# Substitutions in a minibinder against a Clan AA aspartic protease

The target was a Clan AA aspartic protease from a Myxococcales bacterium.

Target sequence: MKRFATSFDPDGELIVVEGRIAGPRGSSGGRLVLDTGAAMTTITPELAELLGYSAREGLRRTRVHTALGSEEGYLLEVAELMALGTVLQRFRVHVFDLGYDDIDGLVGLSFLRRLNYEIRSAEYRVLVEPVARATA

Starting binder sequence: GIKNYEVEFEFRGRNLLAFFSREEGSDELELNVVYEREKPDPTSPPRYVTDDMSDEELEEILARFQDKLQ

The predicted pose of the binder on its target:
Amino acid sequence: MKRFATSFDPDGELIVVEGRIAGPRGSSGGRLVLDTGAAMTTITPELAELLGYSAREGLRRTRVHTALGSEEGYLLEVAELMALGTVLQRFRVHVFDLGYDDIDGLVGLSFLRRLNYEIRSAEYRVLVEPVARATA
Amino acid sequence: GIKNYEVEFEFRGRNLLAFFSREEGSDELELNVVYEREKPDPTSPPRYVTDDMSDEELEEILARFQDKLQ
Repeated sequence: MKRFATSFDPDGELIVVEGRIAGPRGSSGGRLVLDTGAAMTTITPELAELLGYSAREGLRRTRVHTALGSEEGYLLEVAELMALGTVLQRFRVHVFDLGYDDIDGLVGLSFLRRLNYEIRSAEYRVLVEPVARATA
Repeated sequence: GIKNYEVEFEFRGRNLLAFFSREEGSDELELNVVYEREKPDPTSPPRYVTDDMSDEELEEILARFQDKLQ
């Protein structure tokens, strides 16, 4: 078996990977930016609502500060997050409006610290060690 | 590039979730990771089972999906 591998768009400004998130109304695919500079994994309010979540299900309210001001969000435990051949249950994400069209979230260090990965920039690929081998 | 697939299916009475990949232009489908769930339900905890499955089982799974994932 080879390591999990996924490609990203060579012309894209961001490394976008596919993920799947589950909630009370089922699961949905999402386009997630791989972001080693983000501490928290994040999804948009629109995706959270599609899955059956709202701020009322949140663990607490949050605030994100940007150069243009602050944005309110909330901390949420999703039933499941799948990305990069990895499945985490009861996983905490930040929910707030990212301001990007066609992006549903960010895969941050809260997820990425659970695995070993390589970004093969010249090949436009991400390689990931299988979860049991990465976490054992 | 690489296309990735996540498939949930029943196999020999087990509920499996598998991650596959295929490079564009290649006939070869790759089976990367297999999990098992007690129920076919996202809230049912997946258990990593790739290393517990026999080569025969992995090859049978791969053969089942070889021509179904585009």

All structures and changes in binding described here were predicted by computation, and none was confirmed by measurement.

## Trial 1: Arg37Lys and Asp51Glu

The predicted affinity conferred by Arg37Lys and Asp51Glu trailed that of the starting design, which remained the incumbent. Binder Arg37, in strand 3, had formed a salt bridge with target Glu80, and loop residue Asp51 another with target Arg133. Both substitutions preserved charge but altered reach, which may have disturbed the pairings. The variant could not be placed reliably, and neither substitution could be blamed individually.

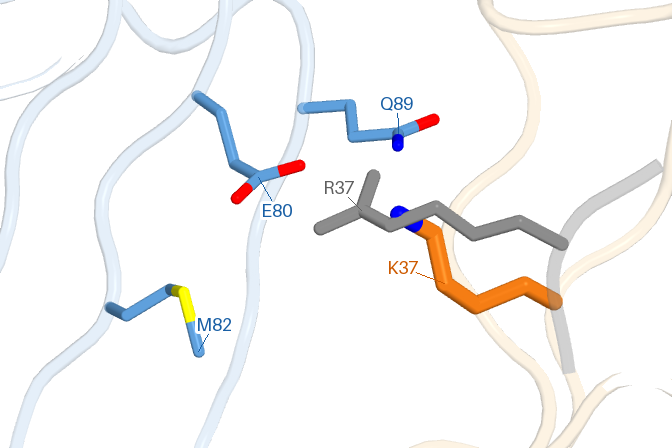
Arg37Lys is shown with the old side chain in gray, the new one in orange, and target Glu80, Met82 and Gln89 in blue. Only one of the repeated predictions is pictured each time, with dashes for its possible hydrogen bonds; the text goes by what most predictions agree on, which may be fewer bonds.

## Trial 2: Asn4Gln

For the binder carrying Asn4Gln, modelled association was disfavored relative to the incumbent. In strand 1, Asn4 had rested against target Phe4 and Thr6, hydrogen-bonding to Thr6 and the Ala5 backbone. Glutamine's extra methylene plausibly pushed the amide out of register, although the new binding geometry was uncertain.

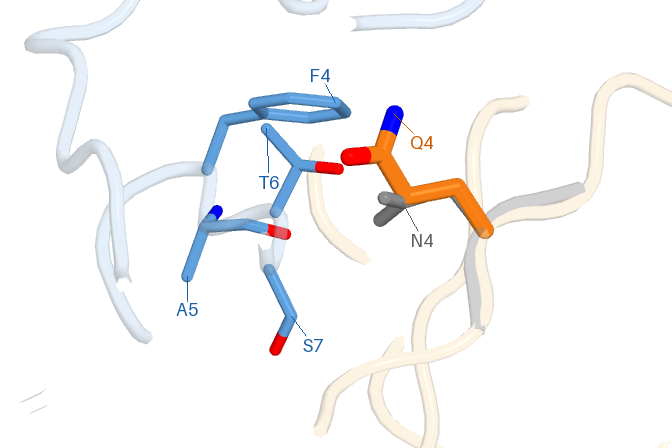
The Asn4Gln variant is laid onto the earlier design's pose, beside target Phe4, Ala5, Thr6 and Ser7.

## Trial 3: Leu31Tyr

Leu31Tyr compromised predicted affinity. Leu31, in strand 3, had lain against target Met1. A larger ring with a polar tip may have fitted that nonpolar contact poorly, but no dependable complex emerged to show this.

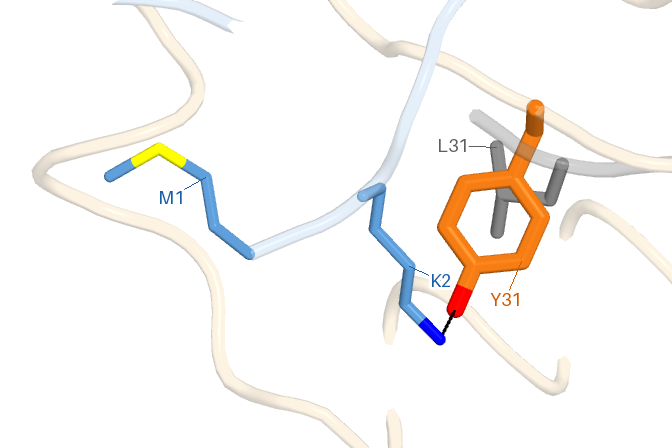
Leu31Tyr appears with target Met1 and Lys2.

## Trial 4: Glu8Lys

With Glu8Lys, the binder was predicted to hold the target less firmly. Glu8, in strand 1, had made no persistent contact with the target, and the charge-reversed variant had no clear placement. The contacts did not explain the loss.

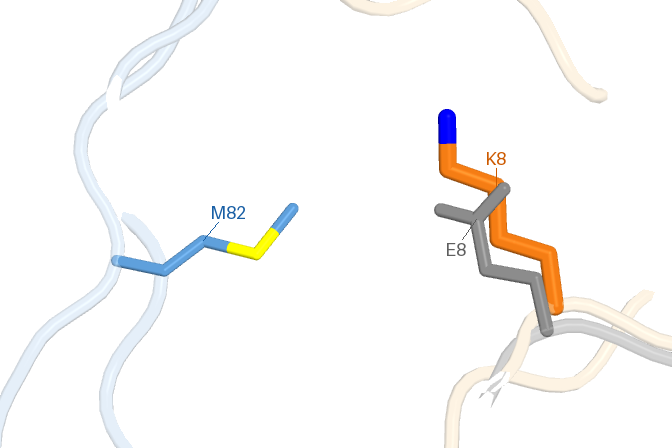
Glu8Lys is drawn with target Met82.

## Trial 5: Leu17Met

Leu17Met left computed affinity diminished versus the incumbent. Leu17, in strand 2, had made a hydrophobic contact with target Met82. Branched leucine perhaps suited that spot better than the more flexible methionine, though the variant's contacts could not be established.

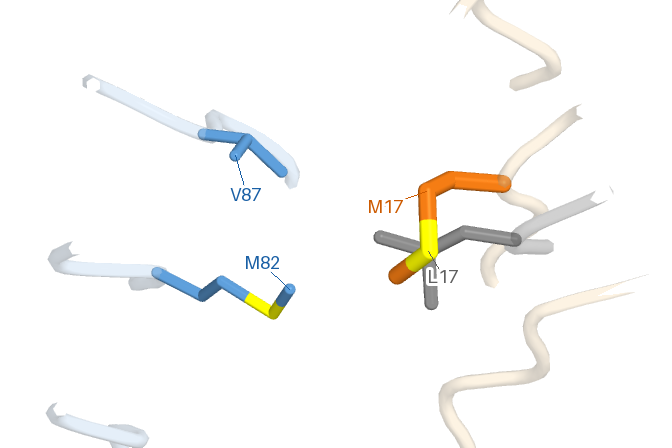
Leu17Met is shown with target Met82 and Val87.

## Trial 6: Ile2Tyr

Swapped into the incumbent, Ile2Tyr impaired predicted binding. Ile2, in strand 1, had nestled against target Ala5, Thr6 and Arg125 and made a backbone hydrogen bond to target Ser7. The variant's position was unresolved, but a bulky ring could have hindered this close approach of the two chains.

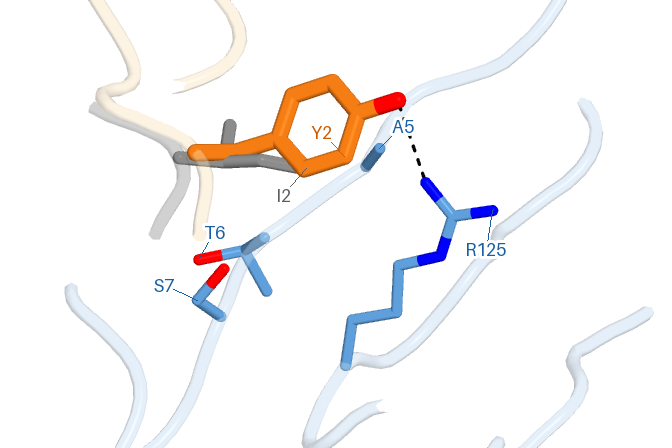
Ile2Tyr appears with target Ala5, Thr6, Ser7 and Arg125.

## Trial 7: Glu6Gln and Pro45Tyr

The predicted affinity conferred by Glu6Gln and Pro45Tyr roughly equalled that of the incumbent, which was kept. Neutralizing Glu6, in strand 1, reduced its salt bridge with target Arg20 to a marginal contact. Loop residue 45 only grazed target Gln89 as either proline or tyrosine, and binder Glu8 now lay near the like-charged target Glu80. The salt bridge seemed dispensable, unless the second substitution offset its loss.

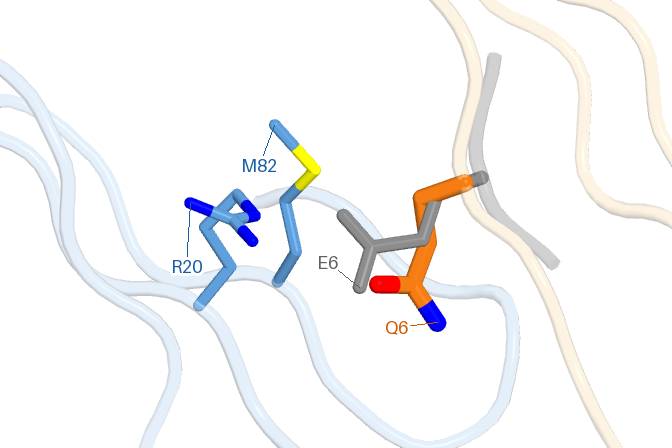
Glu6Gln is drawn with target Arg20 and Met82.

## Trial 8: Asn4Arg and Thr50Tyr

For the binder carrying Asn4Arg and Thr50Tyr, association was predicted to be less favorable than for the incumbent. Long, charged arginine replaced the short amide that had bonded to target Ala5 and Thr6, while tyrosine enlarged a loop residue adjoining target Met1. No reliable arrangement was found. The result was consistent with the preference for asparagine in trial 2, but either substitution could have been responsible.

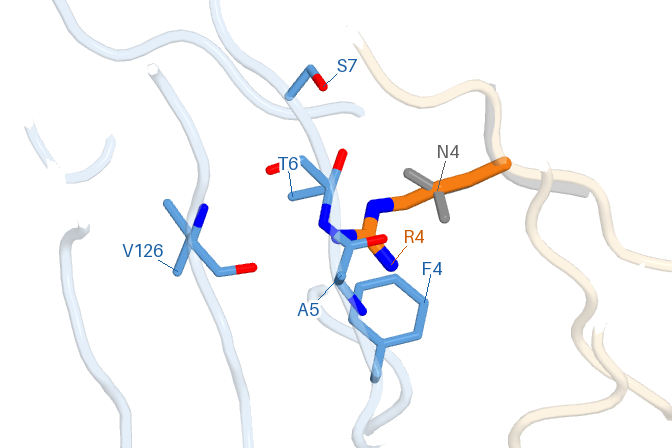
The variant with Asn4Arg is laid onto the earlier design's pose, beside target Phe4, Ala5, Thr6, Ser7 and Val126.

## Trial 9: Gly1Met

Gly1Met greatly improved predicted affinity, and the variant became the incumbent. At the binder's N terminus, glycine had only brushed target Ser7, whereas methionine settled against it. Elsewhere, binder Asn32 gained a hydrogen bond to the backbone of target Lys2. Adding a side chain probably buried more surface, and the distant bond may also have contributed.

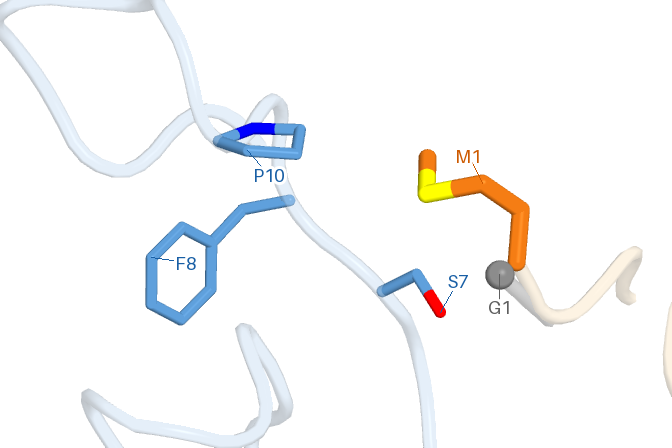
Gly1Met is shown with target Ser7, Phe8 and Pro10.

## Trial 10: Phe19Leu

With Phe19Leu, the binder was expected to hold the target far less firmly than the incumbent did. Phe19, in strand 2, had spanned target Phe4, Met82, Gly85 and Val87, but leucine reached only Phe4 and Gly85. Binder Glu6 came against target Met82, and binder Asn32 lost its bond to target Lys2. Hydrophobicity alone was apparently insufficient for a patch that the broad aromatic ring had covered.

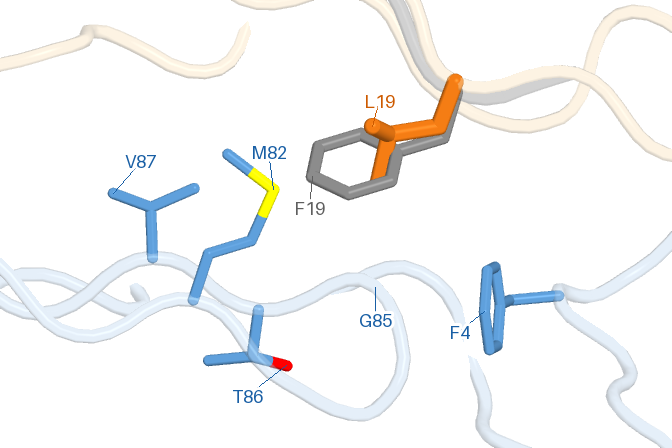
Phe19Leu appears with target Phe4, Met82, Gly85, Thr86 and Val87.

## Trial 11: Asn32Asp and Pro46Val

Asn32Asp and Pro46Val together raised computed affinity over the incumbent, and both were carried forward. In strand 3, Asp32 still touched target Phe4 but lacked asparagine's hydrogen bonds to the backbone of target Lys2 and Arg3. In strand 4, Val46 kept proline's contacts with target Val87 and Gln89 and added a backbone hydrogen bond to Gln89. Unlike proline, valine has a backbone NH to donate, which offered a possible explanation, although this trial could not separate the substitutions.

Other contacts shifted too. Binder Tyr35 bonded to the backbone of target Val87, and binder Thr43 met target Ala79 and Glu80. Binder Ile2, Leu31 and Pro42 lost their respective contacts with target Thr6, Met1 and Ala22.

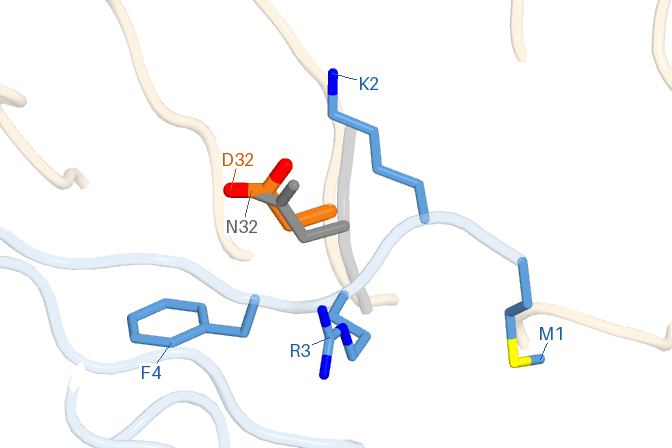
Asn32Asp is drawn with target Met1, Lys2, Arg3 and Phe4.

## Trial 12: Leu17Tyr and Phe19Met

Introduced into the incumbent, Leu17Tyr and Phe19Met severely impaired predicted binding. These strand 2 neighbors had together covered target Phe4, Met82, Gly85 and Val87, and the variant yielded no trustworthy complex. Losing the ring at position 19 may have hurt as in trial 10, but the bulkier residue at position 17 could have shared the blame.

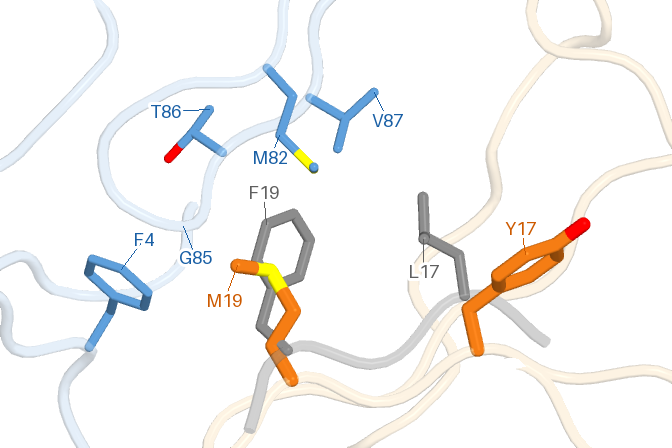
Phe19Met and Leu17Tyr are shown with target Phe4, Met82, Gly85, Thr86 and Val87.

## Trial 13: Tyr35Phe

The modelled affinity conferred by Tyr35Phe about matched that of the incumbent, so tyrosine stayed. Removing this strand 3 hydroxyl eliminated hydrogen bonds to the backbone of target Gly85 and Val87, while the ring still leaned on Val87. Those bonds seemed to add little, perhaps because they merely replaced bonds to water.

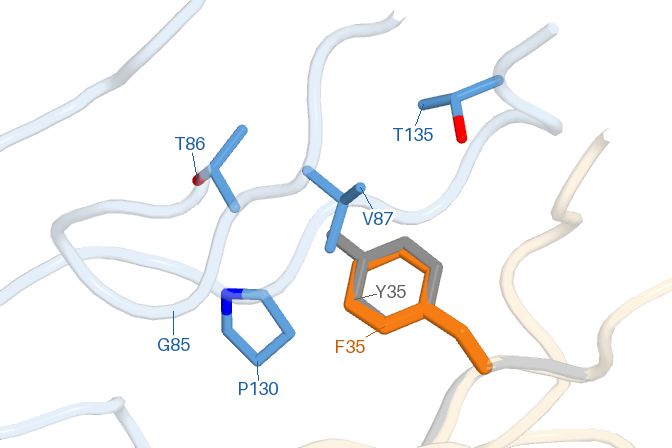
Tyr35Phe appears with target Gly85, Thr86, Val87, Pro130 and Thr135.

## Trial 14: Tyr35Met

For the binder carrying Tyr35Met, predicted association was disfavored relative to the incumbent. Methionine touched target Thr86 and Val87 but made neither of tyrosine's hydrogen bonds. Because phenylalanine had shed the same bonds without evident cost, the likelier cause was the loss of the flat, rigid ring.

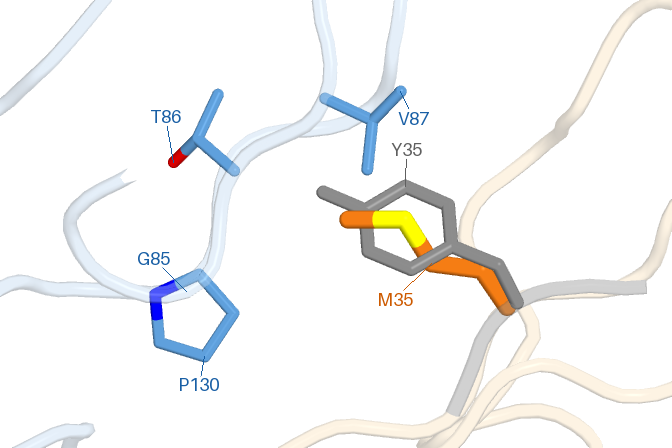
Tyr35Met is drawn with target Gly85, Thr86, Val87 and Pro130.

## Trial 15: Asp32Asn

The reversion Asp32Asn improved predicted affinity and gave a new incumbent. Asparagine kept the contact with target Phe4 and restored the hydrogen bonds to the backbone of target Lys2 and Arg3, although binder Tyr35 lost its bond to target Gly85. An amide can donate hydrogen bonds to backbone carbonyls whereas a carboxylate cannot, which probably explained the gain. This design differed from that of trial 9 only by Pro46Val, identifying valine as the helpful substitution in trial 11.

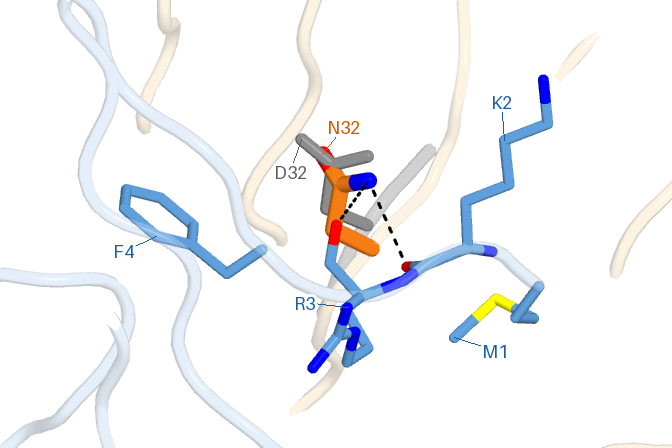
Asp32Asn is shown with target Met1, Lys2, Arg3 and Phe4.

## Trial 16: Asn32Phe and Leu58Ile

With Asn32Phe and Leu58Ile, the binder was predicted to hold the target much less firmly than the incumbent did. Phe32 lay against target Lys2, Arg3 and Phe4 without asparagine's hydrogen bonds, and Ile58, in the helix, lost leucine's contact with target Met1. Either loss could have mattered.

Elsewhere, binder Val33 and Pro42 gained contacts with target Gly85 and Ala22, respectively. Binder Tyr35 switched its hydrogen bond from target Val87 to Gly85, and binder Thr43 lost its contact with target Ala79 and its bond to Gln89.

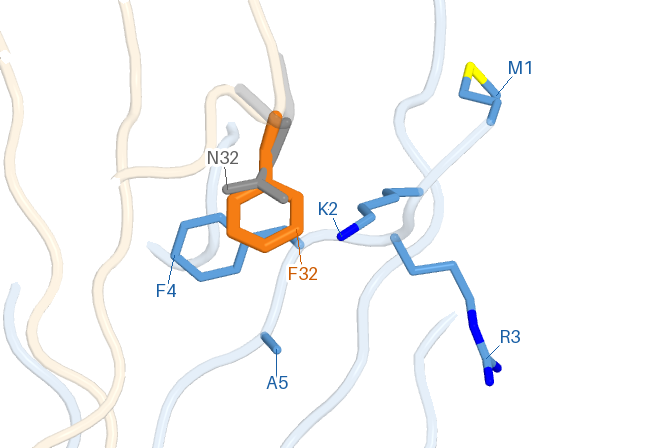
Asn32Phe appears with target Met1, Lys2, Arg3, Phe4 and Ala5.

## The resulting design and the target's preferences

The best design came from trial 15. It carried Gly1Met and Pro46Val and was predicted to bind far better than the starting design, with a confidently modelled interface.

Final binder sequence: MIKNYEVEFEFRGRNLLAFFSREEGSDELELNVVYEREKPDPTSPVRYVTDDMSDEELEEILARFQDKLQ

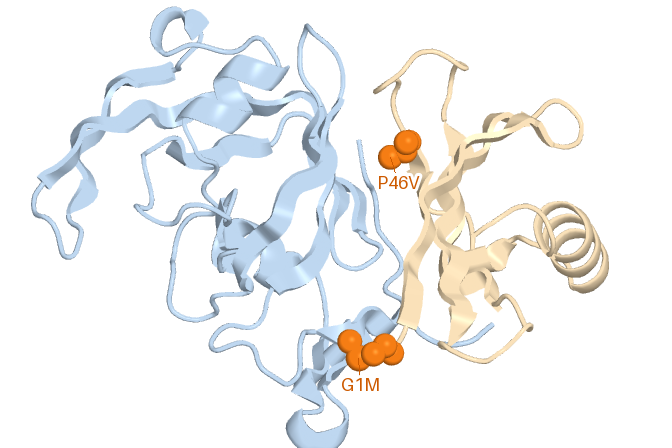
The whole final complex is shown with the target in pale blue, the binder in pale orange, and the Gly1Met and Pro46Val side chains as orange spheres.

The predictions favored a binder with a hydrophobic center flanked by hydrogen bonds. At the center, they favored aromatic Phe19 over target Phe4, Gly85 and Val87, branched Leu17 against target Met82, and an aromatic ring at position 35, with or without a hydroxyl, against target Val87. Along the target's N-terminal stretch, they favored methionine over glycine at binder position 1, aliphatic side chains at 2 and 31, and asparagine's short amide at 4 and 32. Beside target Gln89, they favored valine at 46, whose backbone could bond where proline's had not.

The changes to avoid were removing the rings at 19 or 35, putting tyrosine at 2 or 31, methionine at 17 or lysine at 8, and lengthening Asn4 or making Asn32 acidic. Even the charge-preserving pair of substitutions at 37 and 51 lowered predicted affinity, suggesting that this target was sensitive to side-chain shape and reach as well as chemical class.